Student: The site on this target includes its only tryptophan, set in a helix. The target is a DUF86 domain-containing protein from Salinisphaera, and the binder is a nanobody, numbered sequentially along its chain.

Target: MTRRPETYIYDALQAANAIEAFVVGQGYADYQESALLRSAVERQFEIIGEALNRLRQLDVELFARVRGGRQAIGLRNILIHGYASVDDAIVWATLEQDLPLMQVDLETLIASNPSDQ

Starting nanobody: QVQLQESGGGLVQTGGSLRLSCKASGRTPSIRAMAWSRQAPGKQREFVASIAKYLDPTYYSGSVKGRFTVSRDNAKETVYLQMNDLKPEDSAVYYCAARVVSISDTTGGRTDYWGRGTQVTVSS

Predicted starting complex, target first:
């Protein structure tokens, strides 16, 4: 009851959508200049990486269908270690290039699930 | 391939209210988020509020939180900004932006589209 793949897929998709709302109309220069925006985006990537890591542990075949999933887990591991500075360019590149792929694949997985939530 | 048309700007006294609209047309199902930004003369454009697709989470700048509300009417492809308790500092051109996501088999991408803006002037 606490270990359903749909829960992790929904958590990752909701966090990805939050990032989209944070950055709409904003570029990398805006991201570099706003500690608040960086903190908000980083927190959502931590959520995404944790959700996808739990999805991978639960169902590796389902996880394999999410493009960018390994990159998101890797980014989460960098973010949670804390004492090394986080490269803003890496976070932004993940947002620009991996996030769209993850969103489409997560949406597809939700649509193909009989419980469509 | 997405067009945005703002409306609802005008002149209002301090303490008054206005409701801005941003109607989207074109490839609107590709839109993942929409936002309002504003620019006063001699200042940088600044974020005001945003709303995302799916469950409609909303976000606000600190200067407008509690006074402004962003909302979406999916049937009309329209995003609104309800502005209450307006102050002279809120005077600006307000722009609507939309974030569109597109995917090929091996690459993702996103593009932001902007409206032409609508003037809001708050008098003392």
């Amino acid at each position: 009851m606490t270990r359903r793949p749909e829960t992790y897929i929904y958590d990752a998709l909701q966090a990805a959508n939050a990032i989209e709302a944070f950055v709409v109309g904003q570029g990398y220069a805006d991201y570099q200049e706003s500690a608040l925006l960086r903190s908000a985006v980083e927190r959502q990537f931590e959520i995404i990486g944790e959700a996808l890591n739990r999805l991978r542990q639960l169902d590796v075949e389902l996880f394999a269908r999410v493009r960018g999933g390994r990159q998101a887990i890797g980014l989460r591991n960098i973010l949670i270690h804390g004492y090394a500075s986080v490269d803003d360019a890496i976070v932004w590149a993940t947002l620009e290039q991996d996030l769209p792929l993850m969103q489409v694949d997560l949406e597809t997985l939700i649509a193909s699930n009989p419980s469509d939530q | 391939q997405v067009q945005l048309q703002e409306s609802g700007g005008g002149l209002v006294q301090t303490g008054g209210s206005l409701r801005l609209s941003c109607k989207a047309s074109g490839r609107t199902p590709s839109i993942r988020a929409m936002a309002w930004s504003r620019q006063a003369p001699g200042k940088q454009r600044e974020f005001v509020a945003s709303i995302a697709k799916y469950l409609d989470p909303t976000y606000y700048s600190g200067s407008v939180k509690g006074r402004f509300t962003v909302s979406r009417d999916n049937a009309k492809e329209t995003v609104y900004l309800q502005m209450n308790d307006l102050k002279p500092e809120d005077s600006a051109v307000y722009y609507c932006a939309a974030r569109v996501v597109s995917i090929s088999d091996t690459t993702g991408g996103r593009t932001d589209y902007w409206g032409r803006g609508t003037q809001v002037t708050v008098s003392s």

Tutor: That tryptophan is W92, in a largely helical site that mixes glutamates with nonpolar side chains. All structures and outcomes here are a model's predictions, not laboratory measurements. Each design is made from, and compared with, the best so far, which we call the reference.

Student: What does D105S do? In the binder's CDR3, D105 hydrogen-bonds through its backbone to target R67.

Tutor: By the model, binding is about as likely as before, so the reference stays. S105 makes no lasting contact, which suggests that the link to R67 contributes little.

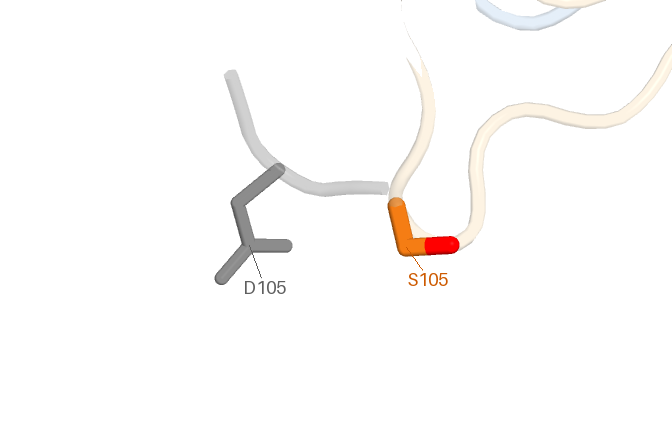
D105S, with the old binder overlaid on the new pose and no target residue near enough to draw; close-ups show old side chains in gray, new ones in orange and target residues in blue. Only one of the repeated predictions is pictured each time, with dashes for its possible hydrogen bonds; the discussion ignores those that don't recur across predictions.

Student: And G108R? This CDR3 glycine only grazes target E96, Q97 and L101.

Tutor: The predicted chance of binding hardly moves, and the mutation is not kept. R108 hydrogen-bonds to the backbone of target Q97 and lies against Q97, P100 and L101. There seems to be room for a long side chain, but the extra contacts bring no evident benefit.

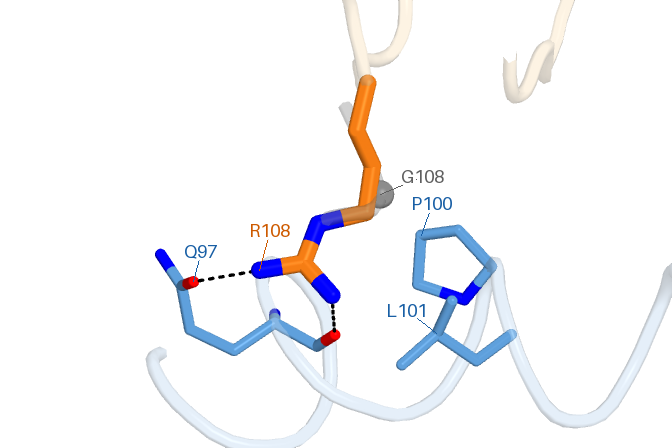
G108R beside target Q97, P100 and L101.

Student: What about K53D+S104F? K53 in CDR2 brushes target N17, while S104 in CDR3 has no regular partner.

Tutor: The model finds this design less likely to bind, so it is set aside. D53 makes a backbone hydrogen bond to N17 but brings a negative charge near target E107. F104 finds no partner, and binder I103 loses target P100 and L101. Charge repulsion or a disturbed CDR3 could be responsible; the pair doesn't separate them.

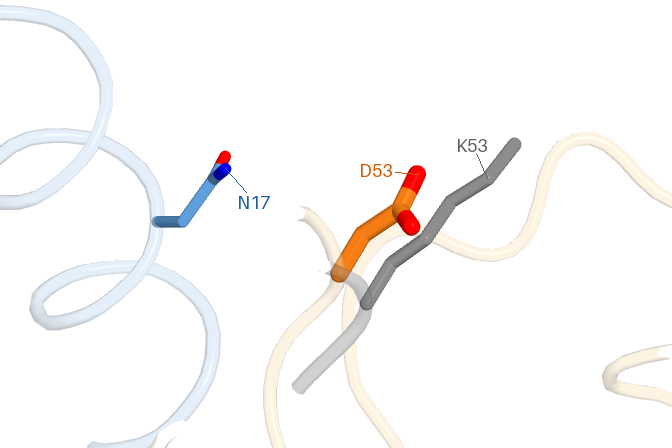
K53D with target N17.

Student: How does M34S+G108A fare? M34 in CDR1 is in faint contact with target V24, and G108 again skims E96, Q97 and L101.

Tutor: It is about as likely to bind as the reference, by the model, and does not replace it. S34 remains marginal to V24, while A108 rests on target P100 and L101. As with arginine, filling this space appears optional.

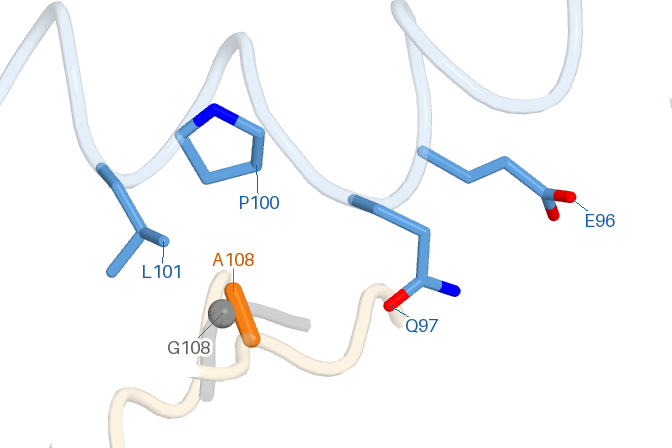
G108A among target E96, Q97, P100 and L101.

Student: Take R32Q+A98L. R32 in CDR1 lies against target E20 and forms a salt bridge with E107. A98 in CDR3 just reaches V24.

Tutor: Binding becomes far less likely in the prediction, and both are dropped. Q32 still meets E20 and hydrogen-bonds to target Q103, but a neutral amide cannot replace the salt bridge. L98 adds bulk without gaining contact, and binder I103 loses target P100. A positive charge between two glutamates plausibly matters, though leucine may share the blame.

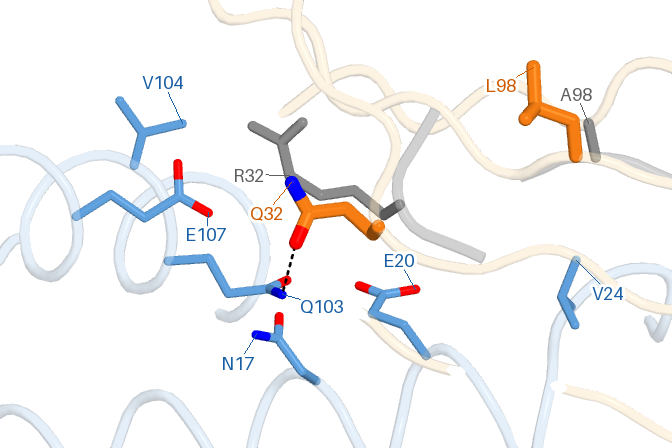
R32Q+A98L with target N17, E20, V24, Q103, V104 and E107.

Student: What happens with A98P+R110A? A98 is at the fringe of target V24, and R110 in CDR3 packs against target E96, forming a salt bridge.

Tutor: This design is much less likely to bind, by the model, and is discarded. It cannot be placed reliably on the target, so there are no new contacts to read. Proline may distort the base of CDR3, and alanine removes arginine's reach and charge. Either could matter.

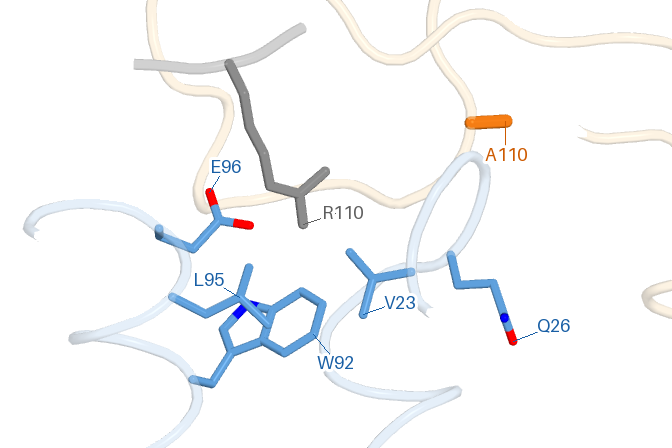
R110A overlaid on the earlier design's pose, with target V23, Q26, W92, L95 and E96.

Student: And A33L+G109K? A33 in CDR1 sits against target E20 and V24; G109 in CDR3 lightly touches E96 and P100.

Tutor: The model rates binding far less likely, leaving the reference in place. No trustworthy pose emerges. My inference is that leucine crowds a spot where alanine already meets the target, although lysine's part is not isolated.

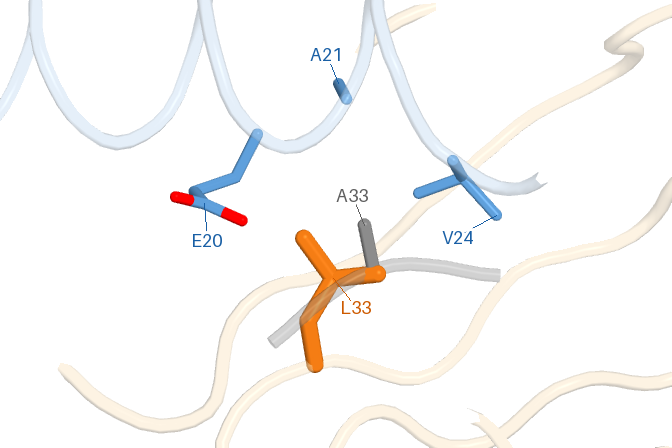
A33L next to target E20, A21 and V24.

Student: What of A35T+A52G? Binder A35 in CDR1 contacts target V24, and A52 in CDR2 contacts N17.

Tutor: The predicted likelihood of binding falls steeply, and neither is retained. Again the model settles on no dependable arrangement. Threonine's branch may crowd V24, while glycine removes a methyl contact and may loosen CDR2.

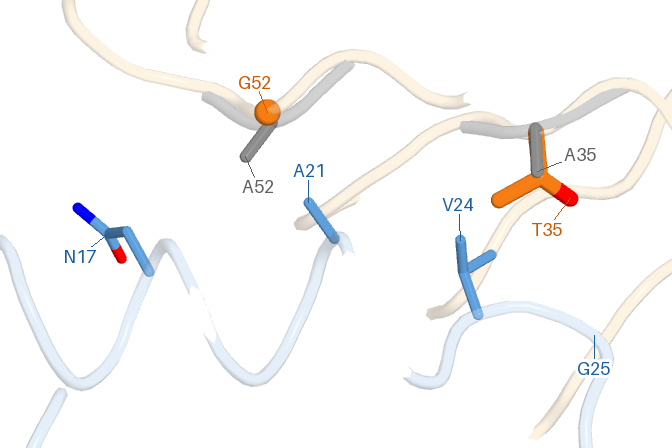
A35T+A52G overlaid on the earlier design's pose, with target N17, A21, V24 and G25.

Student: How about R99L? R99 in CDR3 lies along target E20, V23 and V24, with a salt bridge to E20.

Tutor: By the model, this design is more likely to bind, and it becomes the reference. L99 touches the same three residues without the salt bridge, and binder Y54 gains a backbone hydrogen bond to target N17. As the sole mutation, leucine earns the credit. Its shape and nonpolar surface probably suit the two valines better than a charged group that is costly to shield from water.

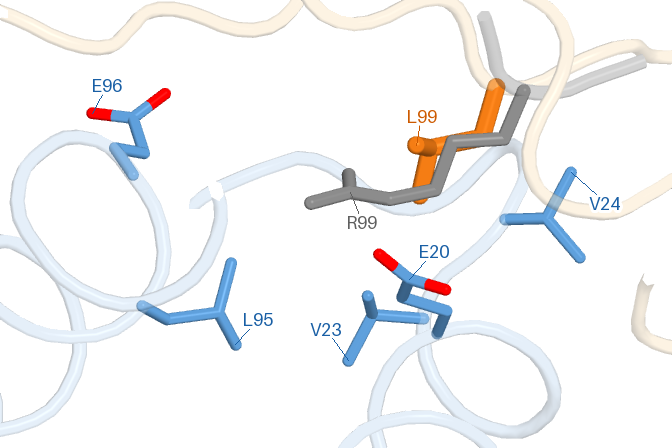
R99L with target E20, V23, V24, L95 and E96.

Student: Then L55G+P57F, both in CDR2? In this reference L55 rests on target Y10, and P57 has no consistent contact.

Tutor: The pair makes binding more likely in the model, and joins R99L in the new reference. G55 has no stable partner, but F57 covers target A18, A21 and F22. Binder R32 gains a hydrogen bond to N17, while binder Y54 loses target L13 and N17, and Y59 loses A18. An aromatic ring on that nonpolar patch is an appealing explanation, but glycine may also help the loop adjust.

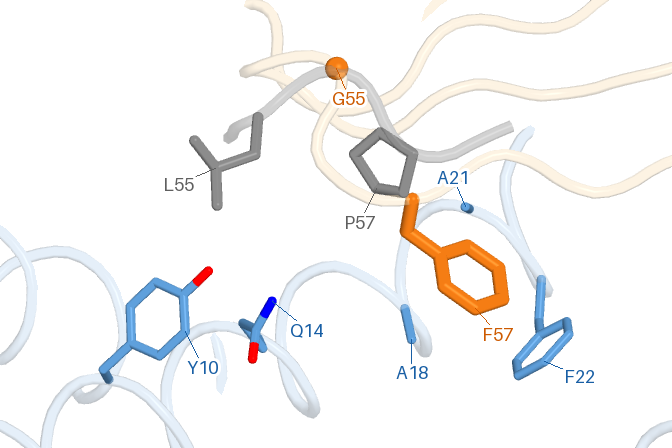
L55G+P57F with target Y10, Q14, A18, A21 and F22.

Student: What does D56A+L99I do? D56 in CDR2 hydrogen-bonds to target N17, and L99 now contacts E20 and V24.

Tutor: It leaves the nanobody less likely to bind, by the model, so D56 and L99 stay. A56 loses the contact, while I99 keeps both of leucine's partners. Binder R32 also loses its bond to N17, and R110 gives up target W92 and the E96 salt bridge, gaining L95. The cost may come from leaving N17 short of polar partners, from isoleucine's different branching, or both.

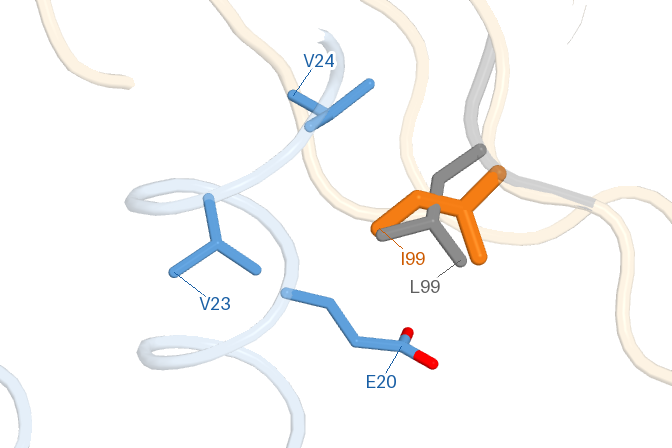
L99I against target E20, V23 and V24.

Student: And A52V alone? Binder A52 still sits against target N17.

Tutor: Binding is less likely in the prediction, and alanine remains. V52 touches N17 too, so the contacts don't explain the drop. A tight space that fits one methyl group would be consistent with both this and the earlier design containing glycine here.

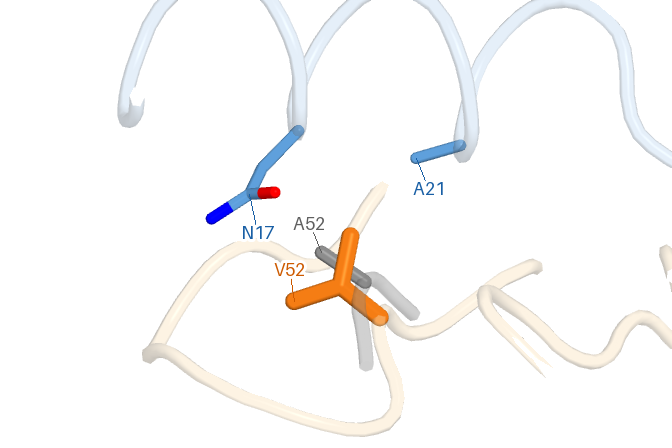
A52V near target N17 and A21.

Student: What about G108A+G109T? In the current reference, G108 shares a backbone-to-backbone hydrogen bond with target Q97, and G109 grazes E96 and P100.

Tutor: The model sees no real difference in the chance of binding, so the glycines stay. A108 leans on P100 in place of that bond, T109 has no persistent contact, and binder R110 loses its salt bridge to E96. That bridge therefore looks dispensable here, which cautions against blaming the A98P+R110A result on lost charge pairing alone.

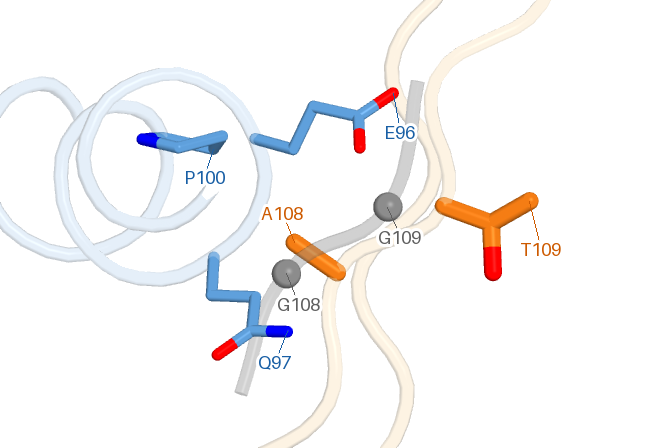
G108A+G109T with target E96, Q97 and P100.

Student: How does M34I+Y59M turn out? Binder M34 hardly reaches target V24, and Y59 in CDR2 rests against F22.

Tutor: This one is less likely to bind, by the model, and is not carried forward. I34 stays peripheral and M59 still meets F22. However, binder F57 loses target A21, and R32 loses its hydrogen bond to N17 and a salt bridge to E20. Tyrosine's rigid ring may help organize this patch, though isoleucine could instead be shifting CDR1.

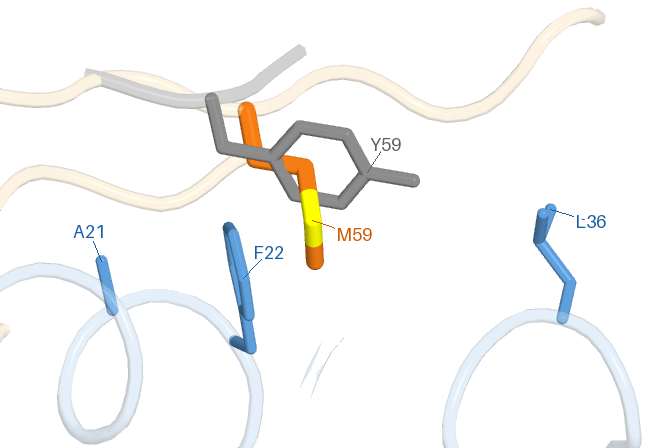
Y59M with target A21, F22 and L36.

Student: And G109N, at the binder glycine that skims target E96 and P100?

Tutor: Predicted binding is about equally likely, and the reference is unchanged. N109 only brushes E96. Like threonine, it seems tolerated because this position lies at the edge of the interface.

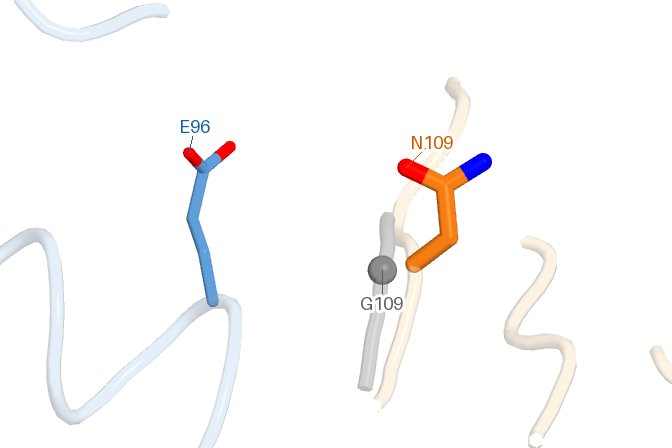
G109N beside target E96.

Student: Which design is best overall?

Tutor: The one carrying L55G+P57F+R99L. By the model, it is far more likely to bind than the starting nanobody, and its interface is predicted with confidence.

Final nanobody: QVQLQESGGGLVQTGGSLRLSCKASGRTPSIRAMAWSRQAPGKQREFVASIAKYGDFTYYSGSVKGRFTVSRDNAKETVYLQMNDLKPEDSAVYYCAALVVSISDTTGGRTDYWGRGTQVTVSS

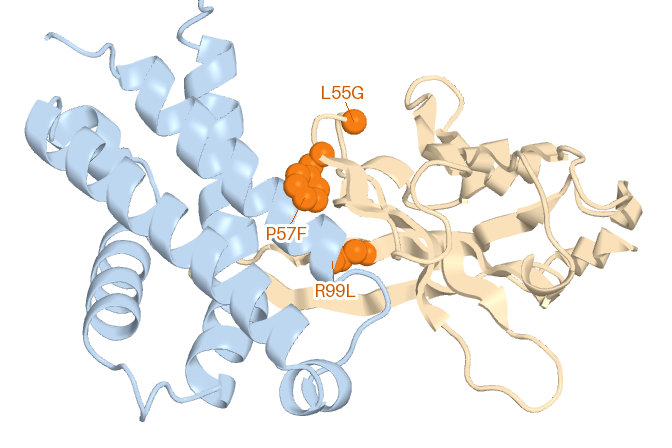
The whole final complex, with the target in pale blue, the binder in pale orange and side chains that differ from the start as orange spheres.

Student: So what does this target want from a binder?

Tutor: The predictions favor nonpolar cover for the target's stretch from A18 to V24: leucine at binder position 99 against V24, and aromatic F57 and Y59 around F22. They favor keeping binder A33, A35 and A52 small, R32 positive between target E20 and E107, and D56 as a polar partner for N17. Binder V101 and I103 cover the nonpolar patch around target P100, and R110 reaches W92 and E96. Only positions 99 and 52 among these are tested singly, so the rest are less certain.

The predictions argue against a larger side chain at binder position 52 and, more tentatively, against bulk at 33 or 35, replacing A98, or placing an acid near target E107. Binder positions 105, 108 and 109 accept some substitutions, but bring no predicted gain.